# Reviewing a minibinder against a bacterial nucleotidyl transferase domain

A helical phenylalanine, with a leucine beside it and several arginines nearby, marked the site on the target, a bacterial polymerase nucleotidyl transferase domain-containing protein.

Target sequence: MSSETRRDEVLAILQQFKDRRGERYGITRIGLFGSVARGDSGPDSDIDVVYETDAPNLFRASHMRQELEEWMGCHVDVIRLRARMNPRLKARIQNEARYVT

Starting 80-residue minibinder: FEEELNREGERELDRLAAAAPSDDARRAVREMRRSFREFREEVRRAGAALARASASQRRDVIRIVLHELRLWAREYGIRL

Modelled complex:
């Protein structure tokens, strides 16, 4: 299985997640970044998710992360895109993130 | 919980500051402290969600916050 195929499979799951859970978690945009998005990952690589929301809530984010792990079958880290954050990470996300619709 | 989050985050930030190898990394730790204050405020504003949170969920919130700080640190060459 190629890294590009894994990326496409993860994006398909993420699209379903946004479609079915977007309102529950207040998601305005959600995307994939990091090694899986770049096609540099192996089958066990962590999944890096970036999201935006109108109503930030770390407890809701925790629930979202846990459910994403259930859907993806591997470890998921979530990062909320925001004004005050790691500027190098923000720039990397701007360059490489793949958002679902 | 707020006291636990504060203790864990400040401990991590102090360790990162002590390990910072350059002025650029030290400036990054100052920005991390500001971001951490915003995370604490977000927790404080969560109200009922905070009150209802299980021990497991509280630990996961701390993990989410510390993960972002550690990722930030790695990008500036800070190693613990």
């Amino acid at each position: 299985m190629s890294s590009e195929t894994r990326r496409d499979e993860v994006l398909a799951i993420l699209q379903q997640f946004k479609d079915r859970r977007g309102e529950r978690y207040g998601i305005t945009r959600i995307g994939l970044f990091g090694s899986v998005a770049r096609g540099d990952s192996g089958p066990d690589s962590d999944i890096d998710v970036v999201y935006e929301t109108d109503a930030p809530n770390l407890f809701r984010a925790s629930h979202m992360r846990q459910e994403l792990e259930e859907w993806m079958g591997c470890h998921v880290d979530v990062i909320r895109l925001r004004a005050r954050m790691n500027p190098r990470l923000k720039a990397r996300i701007q360059n490489e993130a793949r958002y679902v619709t | 919980f707020e006291e636990e989050l504060n203790r864990e985050g400040e401990r991590e930030l102090d360790r990162l500051a002590a390990a910072a190898p350059s002025d650029d990394a030290r400036r990054a730790v100052r920005e991390m402290r500001r971001s951490f204050r915003e995370f604490r405020e977000e927790v404080r504003r969560a109200g009922a969600a905070l009150a209802r949170a299980s021990a497991s969920q509280r630990r996961d919130v701390i993990r989410i916050v510390l993960h972002e700080l550690r990722l930030w640190a790695r990008e500036y060459g800070i190693r613990l």

The binder surrounded that phenylalanine, target F59, with helices 2, 3 and 4 and their connecting loops. Helix 4 continued past target S62 and R65, across the strand carrying D77 to I79, and on to R88 and R92. All structures and binding effects here are predictions, not measurements, and may be mistaken. Each step started from the best design so far, called the reference.

## Step 1: L50M, A53W, D60Y, E75D

This variant scored far below the reference and could not be placed reliably. Binder L50 and A53 had touched target F59, while binder D60 and E75 had formed salt bridges with target R65 and R92. Crowding or disrupted charge pairing could have been responsible.

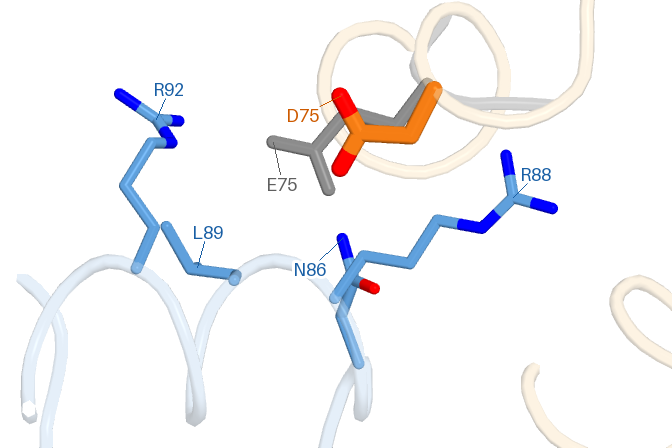
E75D overlaid on the earlier pose near target N86, R88, L89 and R92, with the old side chain gray, the new one orange and target residues blue. Here and below, any dashes link polar atoms that lie close in one sampled model; the description keeps to bonds found in a majority of the models.

## Step 2: R45E, A49E

The pair scored above the reference and was carried forward. On binder helix 3, E49 kept alanine's contact with target F59 and added a hydrogen bond to target N57 and a salt bridge to target R60. These plausibly helped, although R45E, without steady contacts before or after, may have contributed through overall charge.

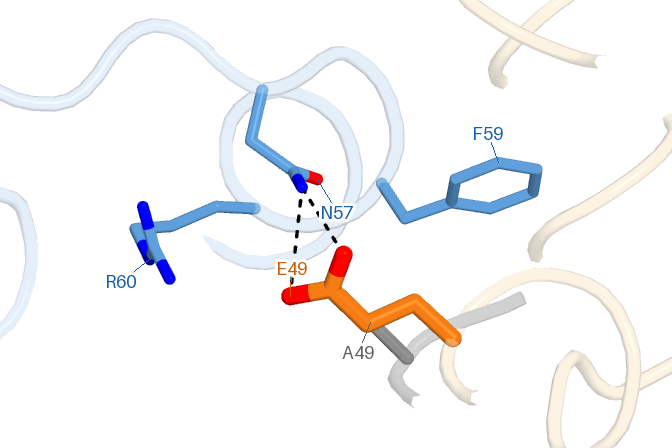
A49E beside target N57, F59 and R60.

## Step 3: D60L, E75Q

These mutations scored far below the reference, leaving no dependable pose. Both removed a negative charge from helix 4, where the acids had paired with target R65 and R92. Neither replacement can form a salt bridge, suggesting that at least one pairing mattered.

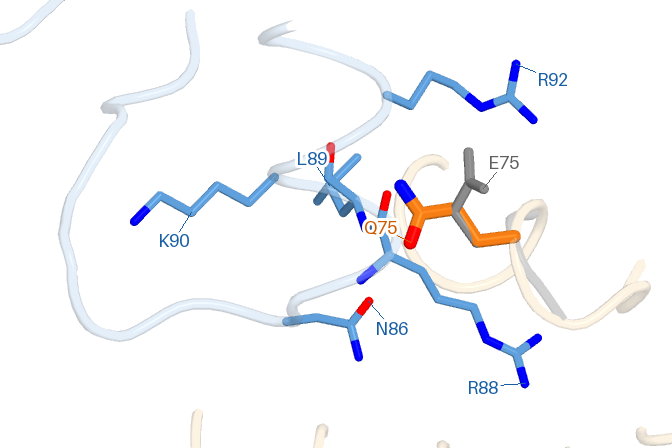
E75Q overlaid on the earlier pose, with target N86, R88, L89, K90 and R92.

## Step 4: R63M, L71N

The result scored about level with the reference and was not kept. Binder R63 had bridged to target E69 and D77, and binder L71 had touched target F33 and L89. Neither replacement held a contact, so both helix 4 positions appeared tolerant. The arginine's closeness to positively charged target R65 may have offset its salt bridges.

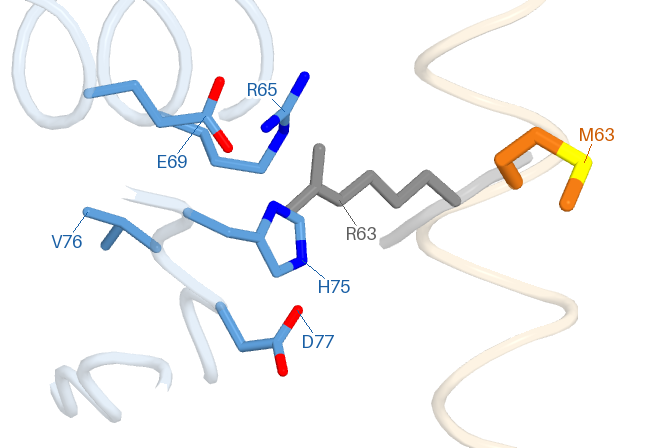
R63M among target R65, E69, H75, V76 and D77.

## Step 5: Q57E, E75P

Together these scored far below the reference. Binder E57 retained glutamine's hydrogen bond to target H63, but binder P75 lost the bridge to target R92 and only grazed R88. Proline, which also disrupts helical hydrogen bonding, was the likelier cause.

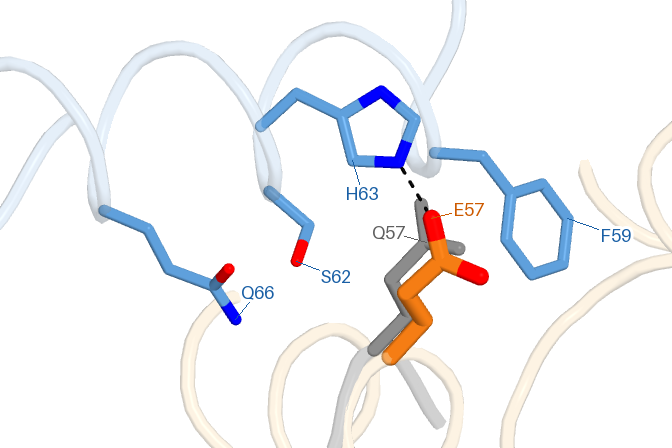
Q57E with target F59, S62, H63 and Q66.

## Step 6: Q57I, V65I

The double isoleucine variant scored above the reference and replaced it. Early in helix 4, I57 gave up the hydrogen bond to target H63 but lay against both H63 and S62, with a backbone hydrogen bond to the latter. Binder I65 met target L58, as valine had. Added nonpolar surface may have improved the fit at either position.

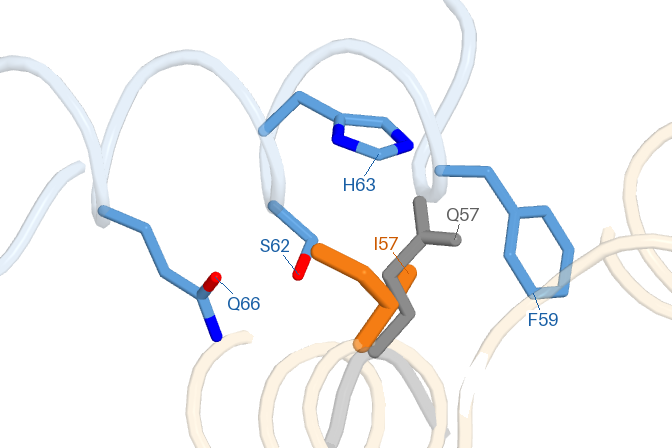
Q57I beside target F59, S62, H63 and Q66.

## Step 7: I64Q, I65A

This step scored below the new reference. Midway along helix 4, I64 had nestled against target A61, S62 and V78. Glutamine instead touched target R65 and hydrogen-bonded to D77 and the V78 backbone, while binder A65 no longer reached target L58. The polar contacts apparently did not repay the lost hydrophobic packing.

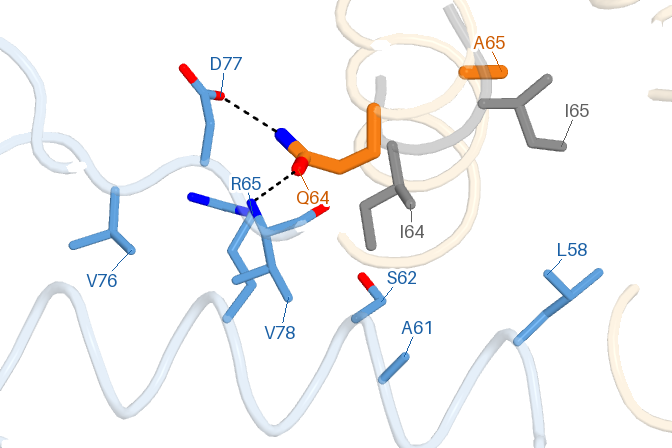
I64Q and I65A with target L58, A61, S62, R65, D77 and V78.

## Step 8: I64V, I65L

The design scored far below the reference. Binder V64, one carbon smaller, lost isoleucine's packing and merely brushed target R65, whereas binder L65 still met target L58. This suggested that position 64 needed reach as well as hydrophobicity, though leucine may have shared the cost.

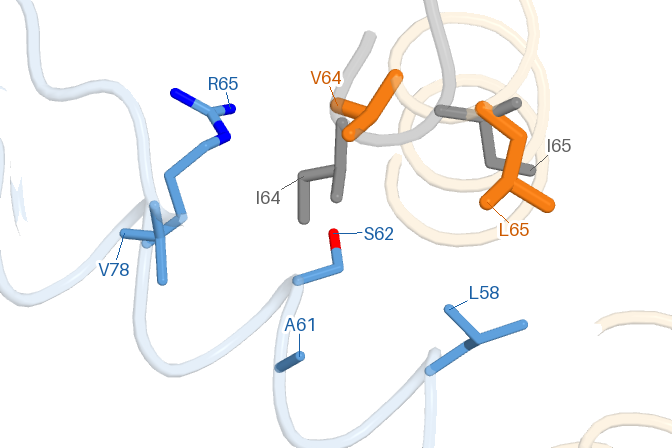
I64V and I65L near target L58, A61, S62, R65 and V78.

## Step 9: E49N, I57Q, W72N, Y76T

This set scored far below the reference. Binder N49 lost the hydrogen bond to target N57, and binder Q57 returned to target F59 and H63. Late in helix 4, N72 still touched target N86, but T76 lost tyrosine's hydrogen bond to that residue and most contact with target R88. Removing both aromatic rings may have loosened this end.

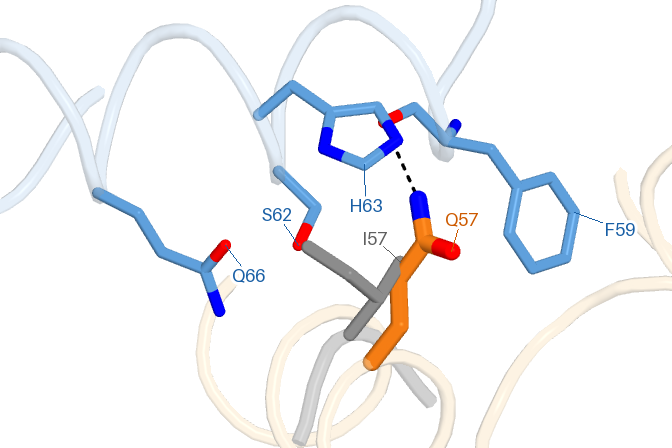
I57Q with target F59, S62, H63 and Q66.

## Step 10: E31K, R63S, H67F, Y76R

The combination scored about the same as the reference, which stood. Where binder H67 had touched only target D77, phenylalanine also reached F33, V78 and I79. However, binder S63 lost arginine's salt bridges, and binder R76 lost the bond to target N86 while bringing positive charge near R88. Binder position 31 stayed out of contact. Gains and losses may have cancelled.

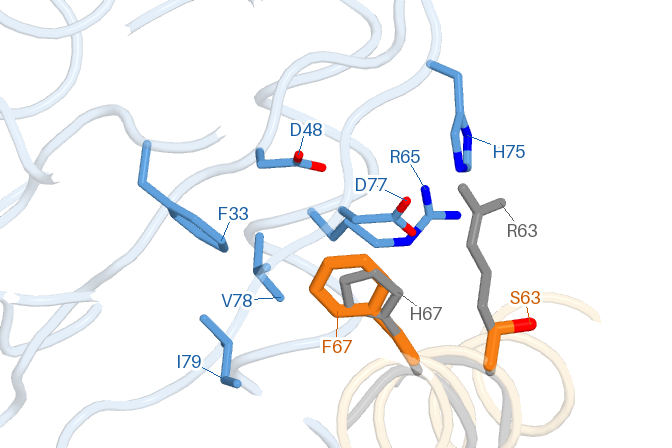
H67F and R63S with target F33, D48, R65, H75, D77, V78 and I79.

## Step 11: E49A, I57F, I65V, H67Q

This variant scored far below the reference, and its placement was uncertain. It reversed earlier mutations facing target N57 and L58, replaced the histidine on target D77, and put a ring where binder I57 had met target S62 and H63. Crowding was possible, but no contacts were available to confirm it.

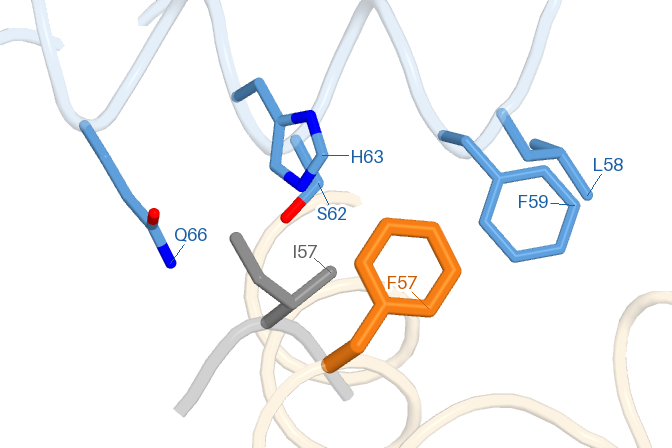
I57F near target L58, F59, S62, H63 and Q66.

## Step 12: A53G, D60A

The two truncations scored far below the reference, with no reliable complex. Binder D60 had paired with target R65 and hydrogen-bonded to Q66, neither of which alanine can do. Glycine removed a methyl group from beside target F59 and may also have loosened its own loop.

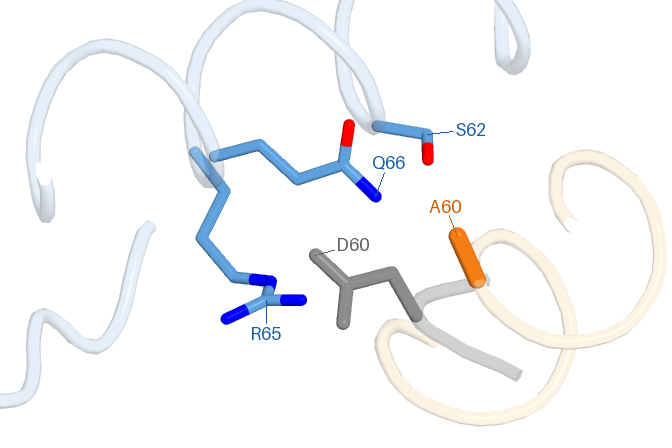
D60A beside target S62, R65 and Q66.

## Step 13: E31L, I65L

These leucines scored below the reference. Binder position 31, on helix 2, had no steady contact either way, and binder position 65 still touched target L58. The contacts did not explain the decline.

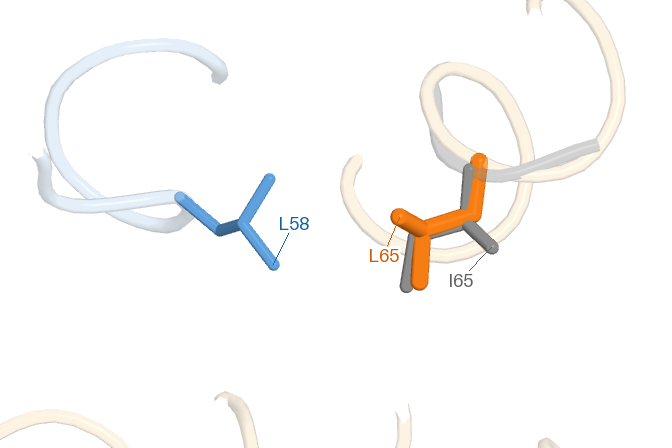
I65L next to target L58.

## Step 14: E49D, R58K, H67F, W72L

This design scored roughly even with the reference and was set aside. Binder D49 preserved the contacts with target N57 and F59, and binder position 58 stayed off the interface. Binder F67 again spread across the target strand, while L72 kept tryptophan's contact with target N86 and added L89. Broader contact brought no clear gain in predicted binding.

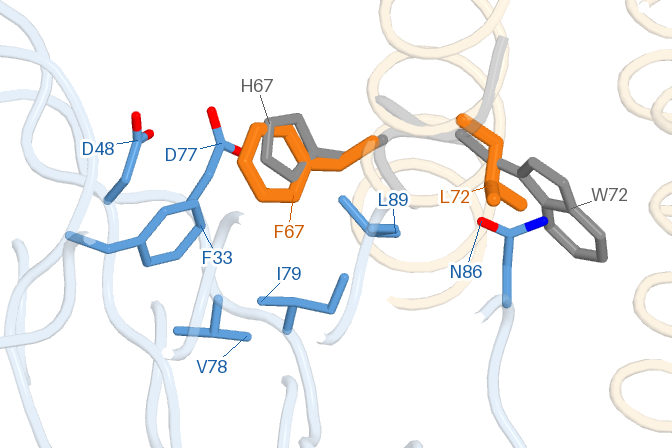
H67F and W72L with target F33, D48, D77, V78, I79, N86 and L89.

## Step 15: E31A, E75K

The pair scored below the reference. Binder K75 kept a backbone hydrogen bond to target R88, but placed a positive charge beside target R92 where there had been a salt bridge. With binder position 31 still out of contact, charge reversal was the likelier explanation.

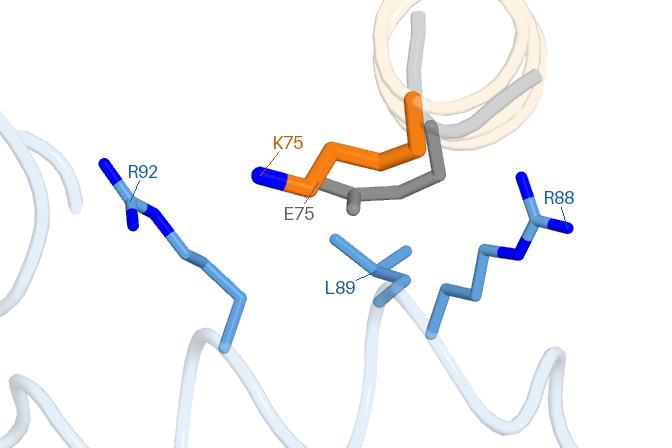
E75K beside target R88, L89 and R92.

## Step 16: E38D, E68V

These mutations scored far below the reference and gave no trustworthy pose. On binder helix 2, E38 had paired with target R84. On helix 4, E68 had paired with target R82 and touched I79. Shortening one acid and removing the other may have broken both bridges.

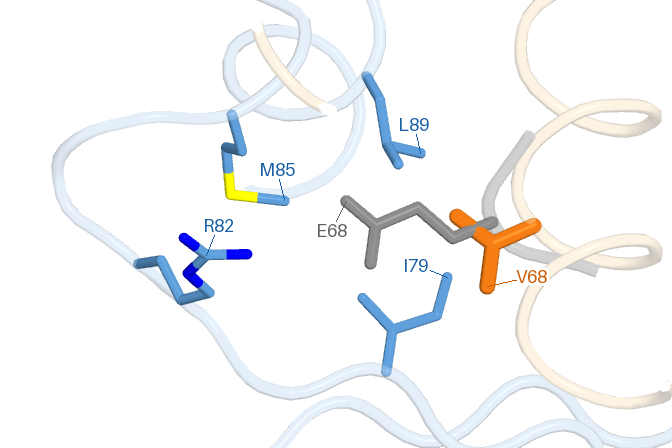
E68V near target I79, R82, M85 and L89.

## Step 17: S56Q, E75P

The variant scored far below the reference. Near the start of helix 4, the longer Q56 lost serine's hydrogen bond to target Q66. At the other end, P75 again lost contact with target L89 and R92. The resemblance to step 5 implicated proline, although it was never tested alone.

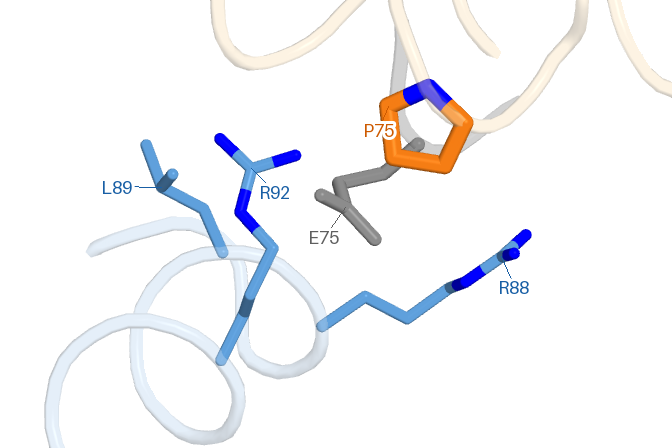
E75P with target R88, L89 and R92.

## Step 18: F36L, A46H, A53S, L71A

This set scored above the reference and was adopted. In the binder loops, H46 and S53 kept the alanines' contacts with target F59, and the larger histidine also reached target N57. Binder A71 retained target L89 but lost F33. Binder position 36 remained off the interface, while nearby F39 gained contact with target L58, and binder E42 with target P56 and the N57 backbone. Helix 2 may have seated better, but no single mutation could be credited.

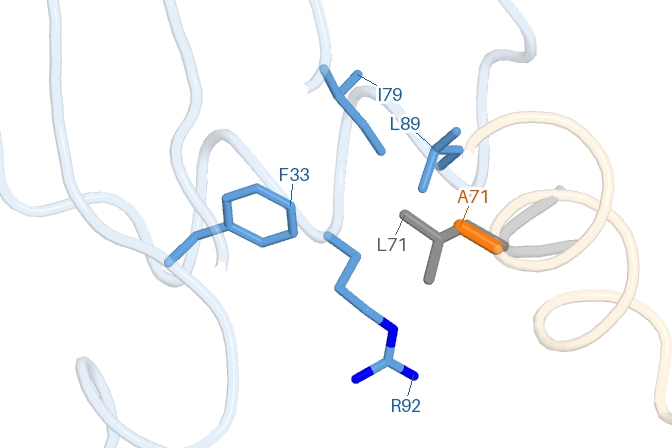
L71A among target F33, I79, L89 and R92.

## Step 19: E42I, L50M, I65F, Y76R

The combination scored far below the reference. Binder E42 had hydrogen-bonded to the backbone of target N57 and L58, which isoleucine's side chain cannot do. Binder F65 lost contact with target L58, and binder R76 again faced the like charge of target R88. Binder M50 stayed on target F59. Several of these losses could have contributed.

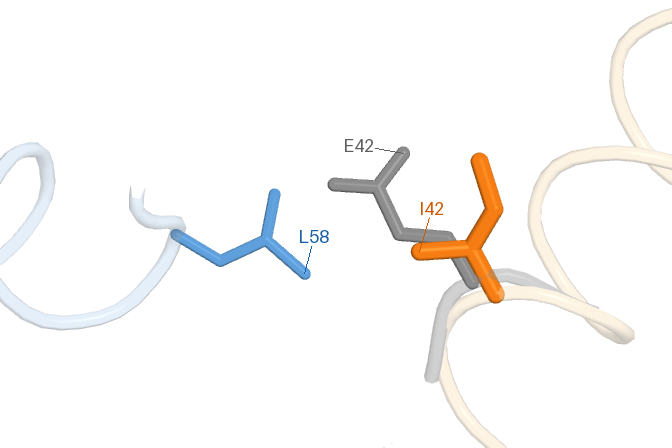
E42I beside target L58, with the old binder overlaid on the new pose.

## The final design and what the target wants

The best design came from step 18 and scored far above the start, with a confidently predicted interface. It carried F36L, R45E, A46H, A49E, A53S, Q57I, V65I and L71A.

Final sequence: FEEELNREGERELDRLAAAAPSDDARRAVREMRRSLREFREEVREHGAELARSSASIRRDVIRIILHELRAWAREYGIRL

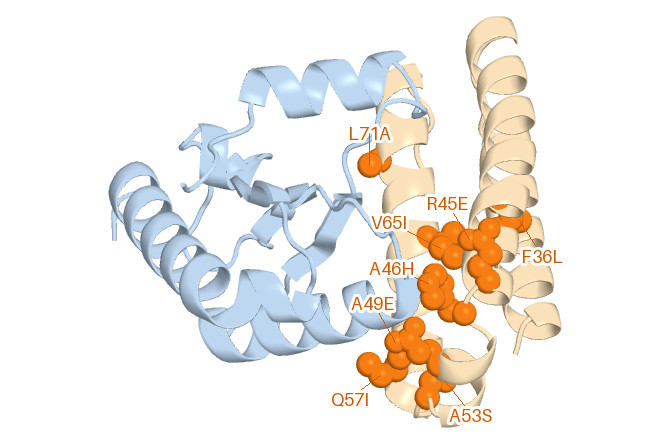
The final complex, with the target pale blue, the binder pale orange and side chains that differ from the start as orange spheres.

Because every step combined mutations, individual preferences remain inferences. The predictions favored a hydrophobic center: binder V43, L50 and V61 around target F59, with isoleucines at binder positions 57, 64 and 65 covering target H63, S62, A61 and L58. At its edge, they favored hydrogen bonds from binder E42 to the target backbone, from an acid at binder position 49 to target N57, and from binder Y76 to target N86. Along helix 4, they favored the acids D60, E68 and E75 opposite target R65, R82 and R92, respectively.

Binder positions 63 and 71 appeared tolerant, and 67 accepted phenylalanine. The predictions disfavored designs that removed those helix 4 acids, put proline or lysine at binder position 75, made 64 smaller or polar, or exchanged I65 for alanine, leucine or phenylalanine.